The target is an OsmC family peroxiredoxin from the Bacteroidota/Chlorobiota group.

Target sequence: MGRVAVTLKKQEADFHFRAFNKDGLFIDIDDATAYDDGKGNGVGPMQLLVMAIGGCSGVDVVSILKKGRQNIDEFNIEVSGWKPDGVSPSIFNQIDVTFHFKGDLEEARVRRAIDLSIGKYCSVARTLEKSAQIAYSFTINGDAFEGTELAAQ

Starting minibinder sequence: DPAVDAAVARFRREAPGRPGSSPAVIERIAEALRDGSFDEQRAMIMRMDSDQLDVFLAVLERVEALR

Predicted complex (target, then binder):
Amino acid sequence: MGRVAVTLKKQEADFHFRAFNKDGLFIDIDDATAYDDGKGNGVGPMQLLVMAIGGCSGVDVVSILKKGRQNIDEFNIEVSGWKPDGVSPSIFNQIDVTFHFKGDLEEARVRRAIDLSIGKYCSVARTLEKSAQIAYSFTINGDAFEGTELAAQ
Amino acid sequence: DPAVDAAVARFRREAPGRPGSSPAVIERIAEALRDGSFDEQRAMIMRMDSDQLDVFLAVLERVEALR
């Protein structure tokens, strides 16, 4: 049975936490709504969920494409989570992941890599899909492609 | 598990001598697809070289065709 554990340490600012993994790497978490300028000292908790799926799937996709001999010159991921009006507590019911590539890449290879991650091996996607529909799309050198329709797992 | 065994048999018939397709690699792939969790399959993928991953994907494609 695998365990993932983190430690959060409250900092001096009222809602500022620093969260550490077992190796001492960290991210700052805060509540931007508590600050007059709306910024705070860290990312918001709900932003961490969308960061997590972007990071988890991004690692899978890079690894598969590199081993598939695709040439990636640039790679960026945009993730949006949507919360419906009139639901409390407000949770994501839709998450959209957009993968942006520049390089010498084949659409079929990119699509396969994302399908294998978002649709199967990305444990963050498997966790979040219990509460939200996850969809993806991608671009290659500015050309846009819709994602494959993914069955719930 | 029947789909994995059938997919391996089909792969061996259709792609003899494929780079990365040693008997040991094919057995590791088959075991992971039959008995491995998705986490274990992912860990294996992350350790594979390009030829081995090509074999993994070719076998997996055949499994998917049978399920």
């Amino acid at each position: 049975m695998g365990r993932v554990a983190v430690t959060l340490k409250k900092q001096e600012a009222d809602f500022h936490f620093r969260a550490f993994n077992k190796d001492g790497l960290f991210i700052d978490i805060d509540d931007a709504t508590a600050y007059d300028d709306g910024k705070g000292n860290g990312v918001g908790p709900m932003q961490l969920l969308v960061m997590a799926i972007g990071g988890c799937s991004g690692v899978d996709v890079v690894s598969i494409l590199k081993k598939g001999r695709q040439n990636i010159d640039e790679f960026n991921i945009e993730v949006s989570g949507w919360k419906p009006d009139g639901v409390s507590p407000s949770i994501f019911n839709q998450i959209d992941v957009t993968f942006h590539f520049k390089g010498d890449l084949e659409e079929a290879r990119v699509r396969r890599a994302i399908d294998l991650s978002i649709g199967k091996y990305c444990s963050v996607a498997r966790t979040l899909e219990k509460s939200a529909q996850i969809a993806y799309s991608f671009t290659i050198n500015g050309d846009a492609f819709e994602g494959t329709e993914l069955a719930a797992q | 598990d029947p789909a994995v065994d059938a997919a391996v048999a089909r792969f061996r018939r259709e792609a003899p001598g494929r780079p990365g397709s040693s008997p040991a690699v094919i057995e590791r792939i088959a075991e992971a697809l039959r008995d491995g969790s998705f986490d274990e399959q992912r860990a294996m993928i992350m350790r594979m070289d390009s030829d081995q991953l090509d074999v993994f994907l070719a076998v997996l494609e055949r499994v998917e065709a049978l399920r």

All structures and binding effects described here come from computation, and none has been measured.

The first mutant carries L53V, in binder helix 4, where the leucine rests against target I64 and K67. Computed binding goes down sharply. Valine keeps K67 and meets target R112 but loses I64, and the salt bridge from binder D51 to target R69 disappears. The shorter side chain probably underfills this spot, letting its neighbours rearrange.

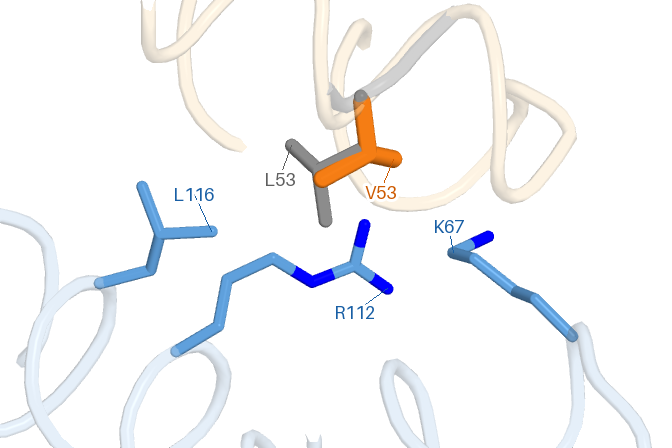
L53V with target K67, R112 and L116, the old binder overlaid on the new pose (old side chain gray, new one orange, target residues blue). Each close-up shows one of several predicted models, with close polar atoms joined by dashes; the discussion ignores those that don't recur across predictions.

L60I changes a helix 4 leucine that only grazes target R112, L116, K120 and Y121. The mutant is predicted to bind worse than the starting design. Isoleucine no longer reaches Y121, and binder I45 and S50 each lose a contact with target K67. A branch close to the backbone may sit less well in this helix.

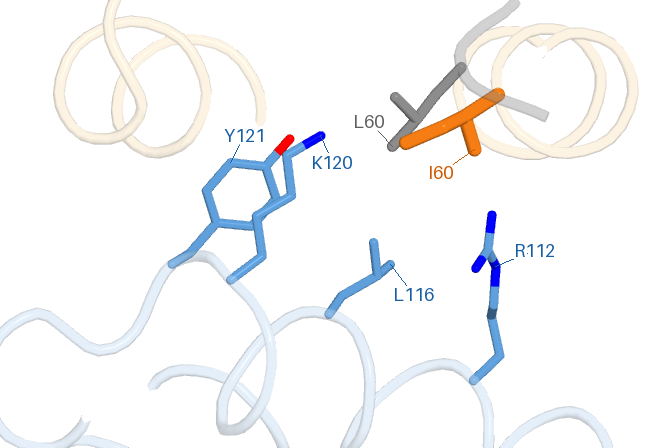
L60I with target R112, L116, K120 and Y121.

E61D shortens a helix 4 glutamate that brushes target R112. The mutation is predicted to be tolerated. Aspartate forms a salt bridge with R112, but with no evident benefit, so the starting design is kept.

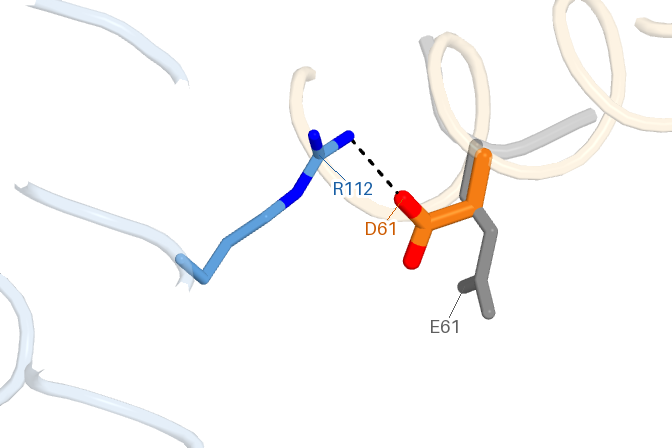
E61D with target R112.

M48Q lies in the loop between binder helices 3 and 4, where the methionine's backbone hydrogen-bonds to target K67. It is predicted to be severely damaging, and the binder cannot be placed reliably. Glutamine has the same backbone, so that bond does not explain the result. The hydrophobic side chain may help hold the loop in shape.

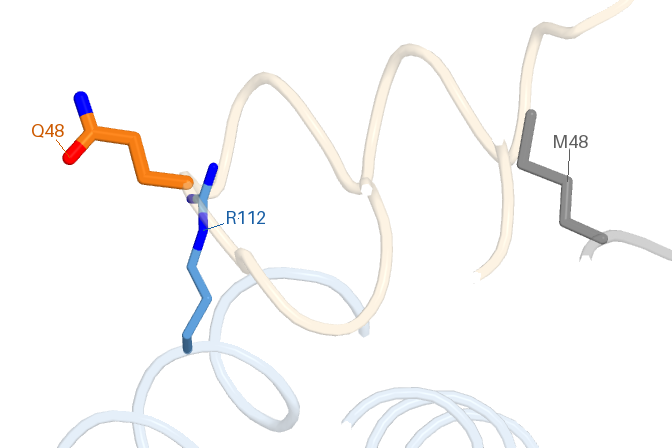
M48Q with target R112, the mutant overlaid on the earlier design's pose.

F38L/R42Y/E64R alters both contacting helices. In helix 3, F38 lies against target K120 and Y121, while R42 touches Y121 and forms a salt bridge with target D60. In helix 4, E64 pairs with target R112. The modelled interaction gets much weaker. The binder shifts, L38 keeps the old contacts, Y42 hydrogen-bonds to D60, and R64 bonds to the backbone of target G119. The lost salt bridges are a likely cause, though this mutant cannot separate the mutations.

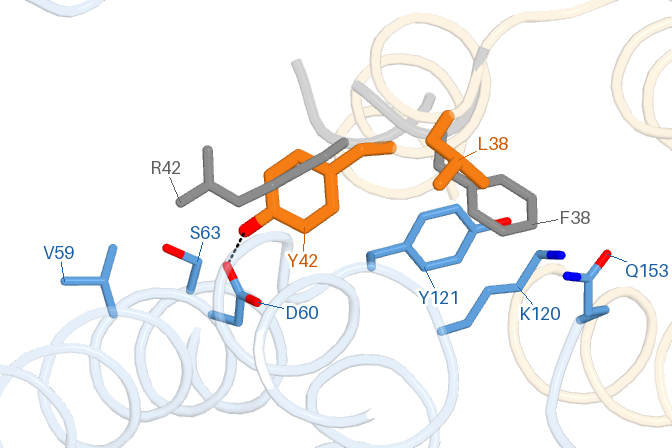
R42Y and F38L with target V59, D60, S63, K120 and Y121.

In M46I/R47K/D51T, the original M46 contacts target S63 and bonds through its backbone to target K67, R47 skims K67, and D51 pairs with target R69. This mutant is a poorer predicted binder. I46 keeps the backbone bond but loses S63, K47 behaves like the arginine, and neutral T51 makes no lasting contact. Either loss could be responsible.

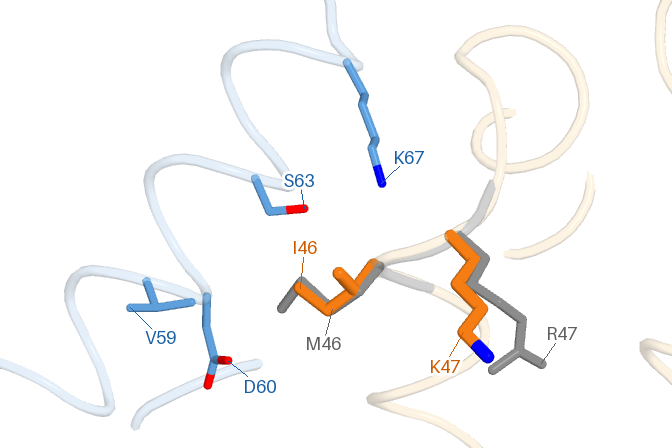
M46I and R47K with target V59, D60, S63 and K67.

R42L replaces the binder arginine that pairs with target D60 and leans on target Y121. Computed binding falls steeply, and no dependable bound arrangement emerges. Leucine offers the acidic D60 no partner, which suggests that hydrophobic bulk cannot stand in for the charge.

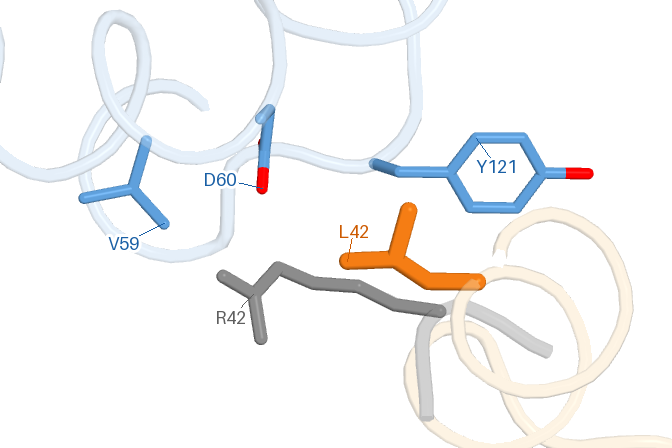
R42L with target V59, D60 and Y121.

E64D shortens the binder glutamate that forms a salt bridge with target R112. The mutant is predicted to bind far worse. Aspartate has the same charge but apparently lacks the reach, and it holds no contact. Binder F38, I45 and M46 also lose contacts, so a wider disturbance may add to the cost.

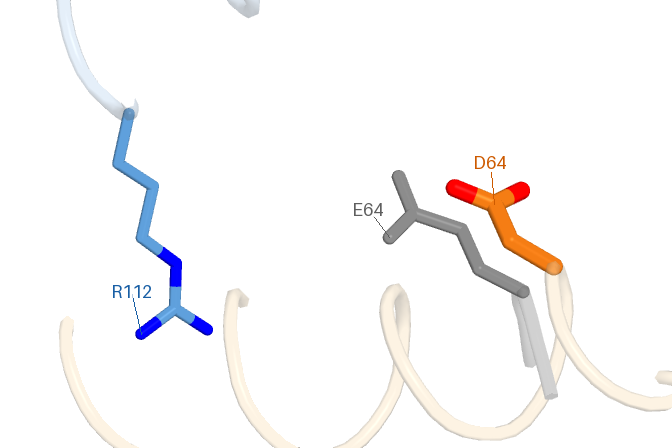
E64D with target R112.

L53F puts an aromatic ring in place of the binder leucine beside target I64 and K67. The mutation is predicted to be advantageous. Phenylalanine keeps both contacts, while binder I45 now rests against K67 and binder S50 against target R69. The ring probably fills the space along I64 and the hydrocarbon stem of K67 more fully. This becomes the best design so far.

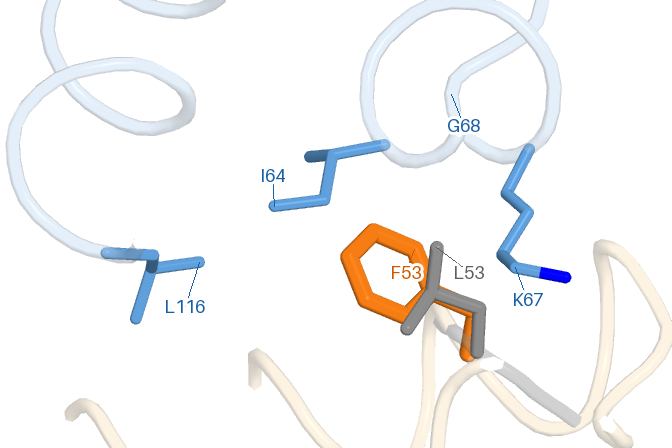
L53F with target I64, K67, G68 and L116.

F38D, made on that design, replaces the helix 3 ring lying against target K120 and Y121. Computed binding goes up. Aspartate still touches both and adds a salt bridge to K120, so charge pairing seems more useful here than a hydrophobic surface. F38D is carried forward with L53F.

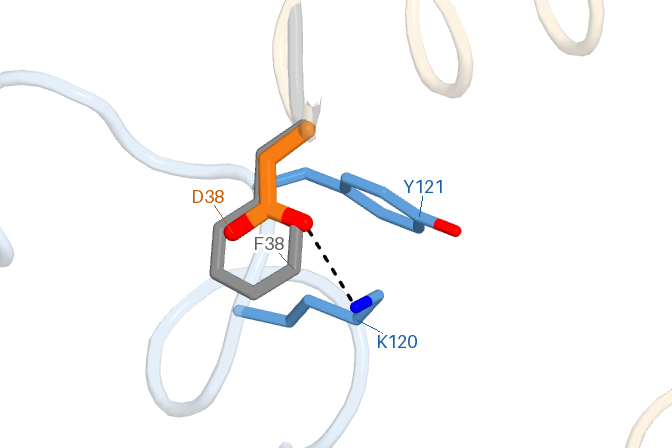
F38D with target K120 and Y121.

R18Q/V25L/F53W changes binder R18 in a loop and V25 in helix 2, neither in regular contact with the target, along with the ring beside target I64 and K67. The modelled interaction gets stronger. Tryptophan keeps both contacts and extends to target L116, although binder I45 no longer rests against K67. Q18 and L25 stay out of contact. The larger ring is a plausible cause, but it is not tested alone. All three mutations join the best design so far.

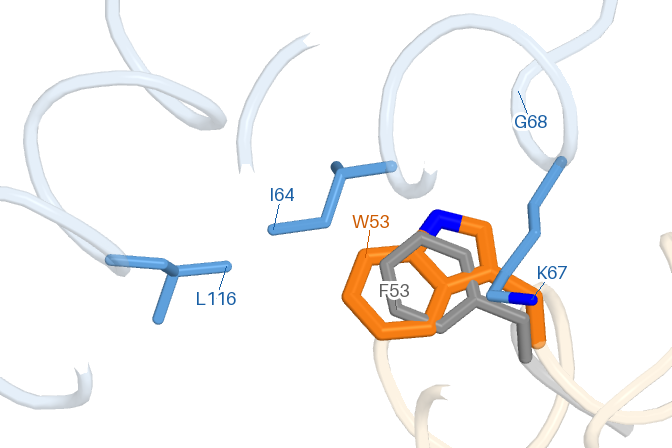
F53W with target I64, K67, G68 and L116.

E64Q swaps the binder glutamate paired with target R112 for a neutral residue of similar size. It is predicted to be damaging. Glutamine only brushes R112, and new contacts to that arginine from binder L57 and E61 do not compensate. Length without charge appears insufficient.

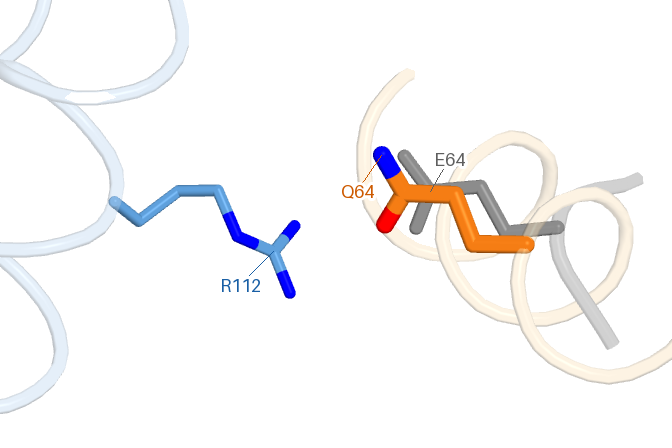
E64Q with target R112.

E64P puts proline in place of the same partner of target R112. This mutant is predicted to bind worse than the best design so far. Proline stays out of contact, although binder L57 again meets R112. The missing salt bridge is the likely reason, and proline may also distort the end of helix 4.

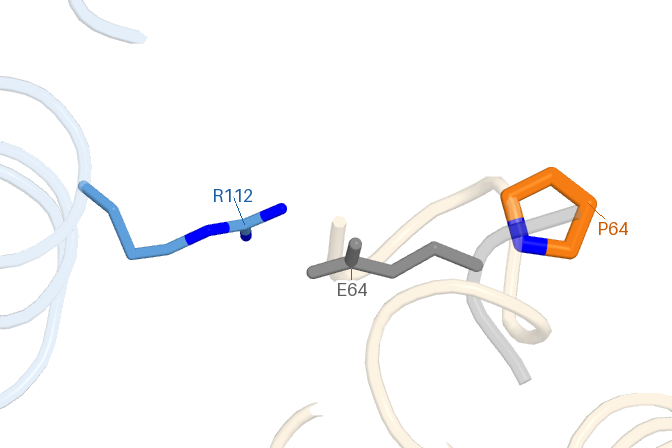
E64P with target R112.

R42Y, now on its own, replaces the binder arginine that pairs with target D60 and touches target Y121. The result is a much poorer predicted binder. Tyrosine contacts both and hydrogen-bonds to D60, while binder S50 loses its contact with target R69. Together with R42L, this suggests that D60 needs a positive partner.

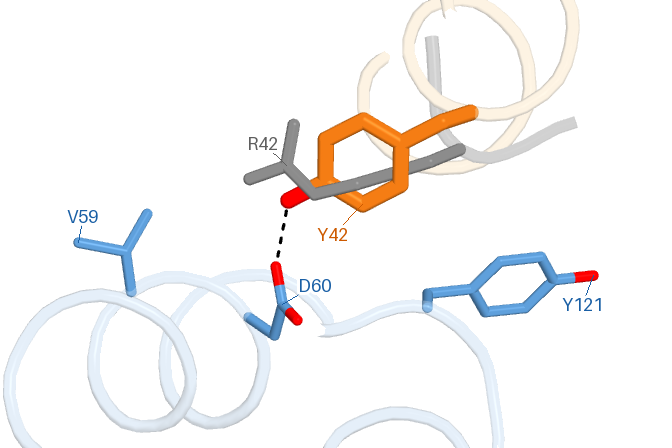
R42Y with target V59, D60 and Y121.

R47H changes a helix 3 arginine that makes only glancing contact with target K67. Computed binding stays about the same. Histidine has no consistent contact, and the backbone bond from binder M48 to K67 drops out at little apparent cost. Position 47 seems peripheral, and the mutation is not kept.

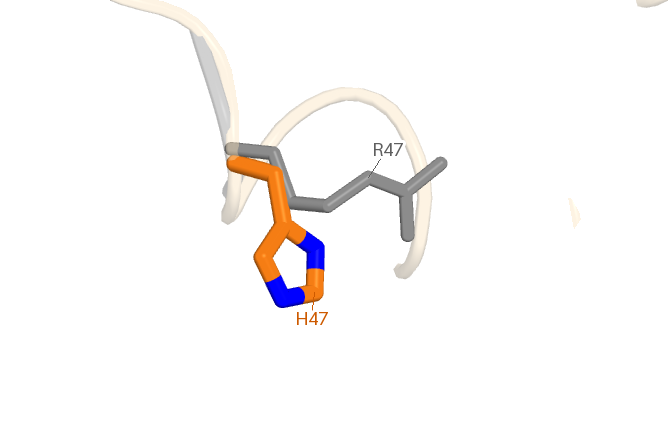
R47H, with no target residue near enough to be drawn.

I45E places an acid in helix 3, where the isoleucine lies against target Y121 and its backbone bonds to target K67. The modelled interaction gets far weaker, and the binder's position becomes uncertain. A charge probably fits poorly in this hydrophobic contact.

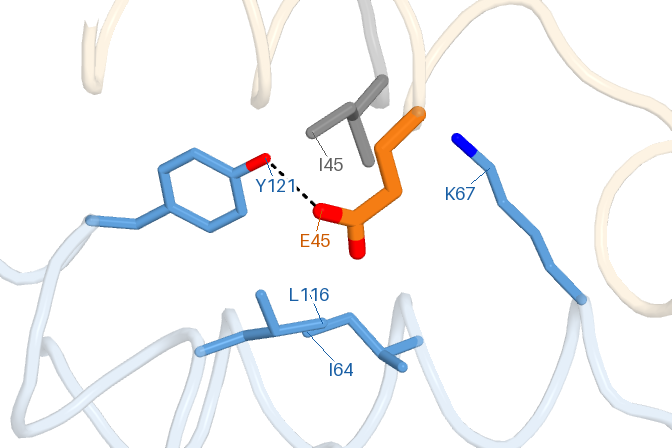
I45E with target I64, K67, L116 and Y121.

The best design overall differs from the start by R18Q/V25L/F38D/L53W. It is predicted to bind far better, and its interface is modelled with confidence.

Final sequence: DPAVDAAVARFRREAPGQPGSSPALIERIAEALRDGSDDEQRAMIMRMDSDQWDVFLAVLERVEALR

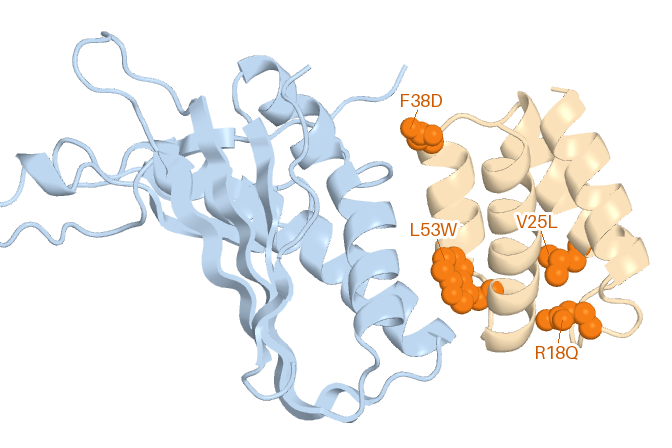
The final complex, with the target pale blue, the binder pale orange and the side chains that differ from the start as orange spheres.

The predictions favor a hydrophobic centre bordered by matched charges. Binder position 53 does best with a large aromatic side chain against target I64 and K67, with tryptophan also reaching L116. Binder I45 and Q41 meet target Y121, and backbone groups around binder positions 45 to 48 bond to target K67. Around these, the favored pairs are binder R42 with target D60, binder D38 with target K120, and a full-length glutamate at binder 64 with target R112. Binder D51 and D54 pair with target R69, though neither is tested alone.

The predictions argue against shrinking binder position 53, putting an acid at 45, losing the positive charge at 42, and shortening or neutralizing E64. They also favor keeping M48 over glutamine and L60 over isoleucine, while binder positions 47 and 61 accept histidine and aspartate, respectively, with little change.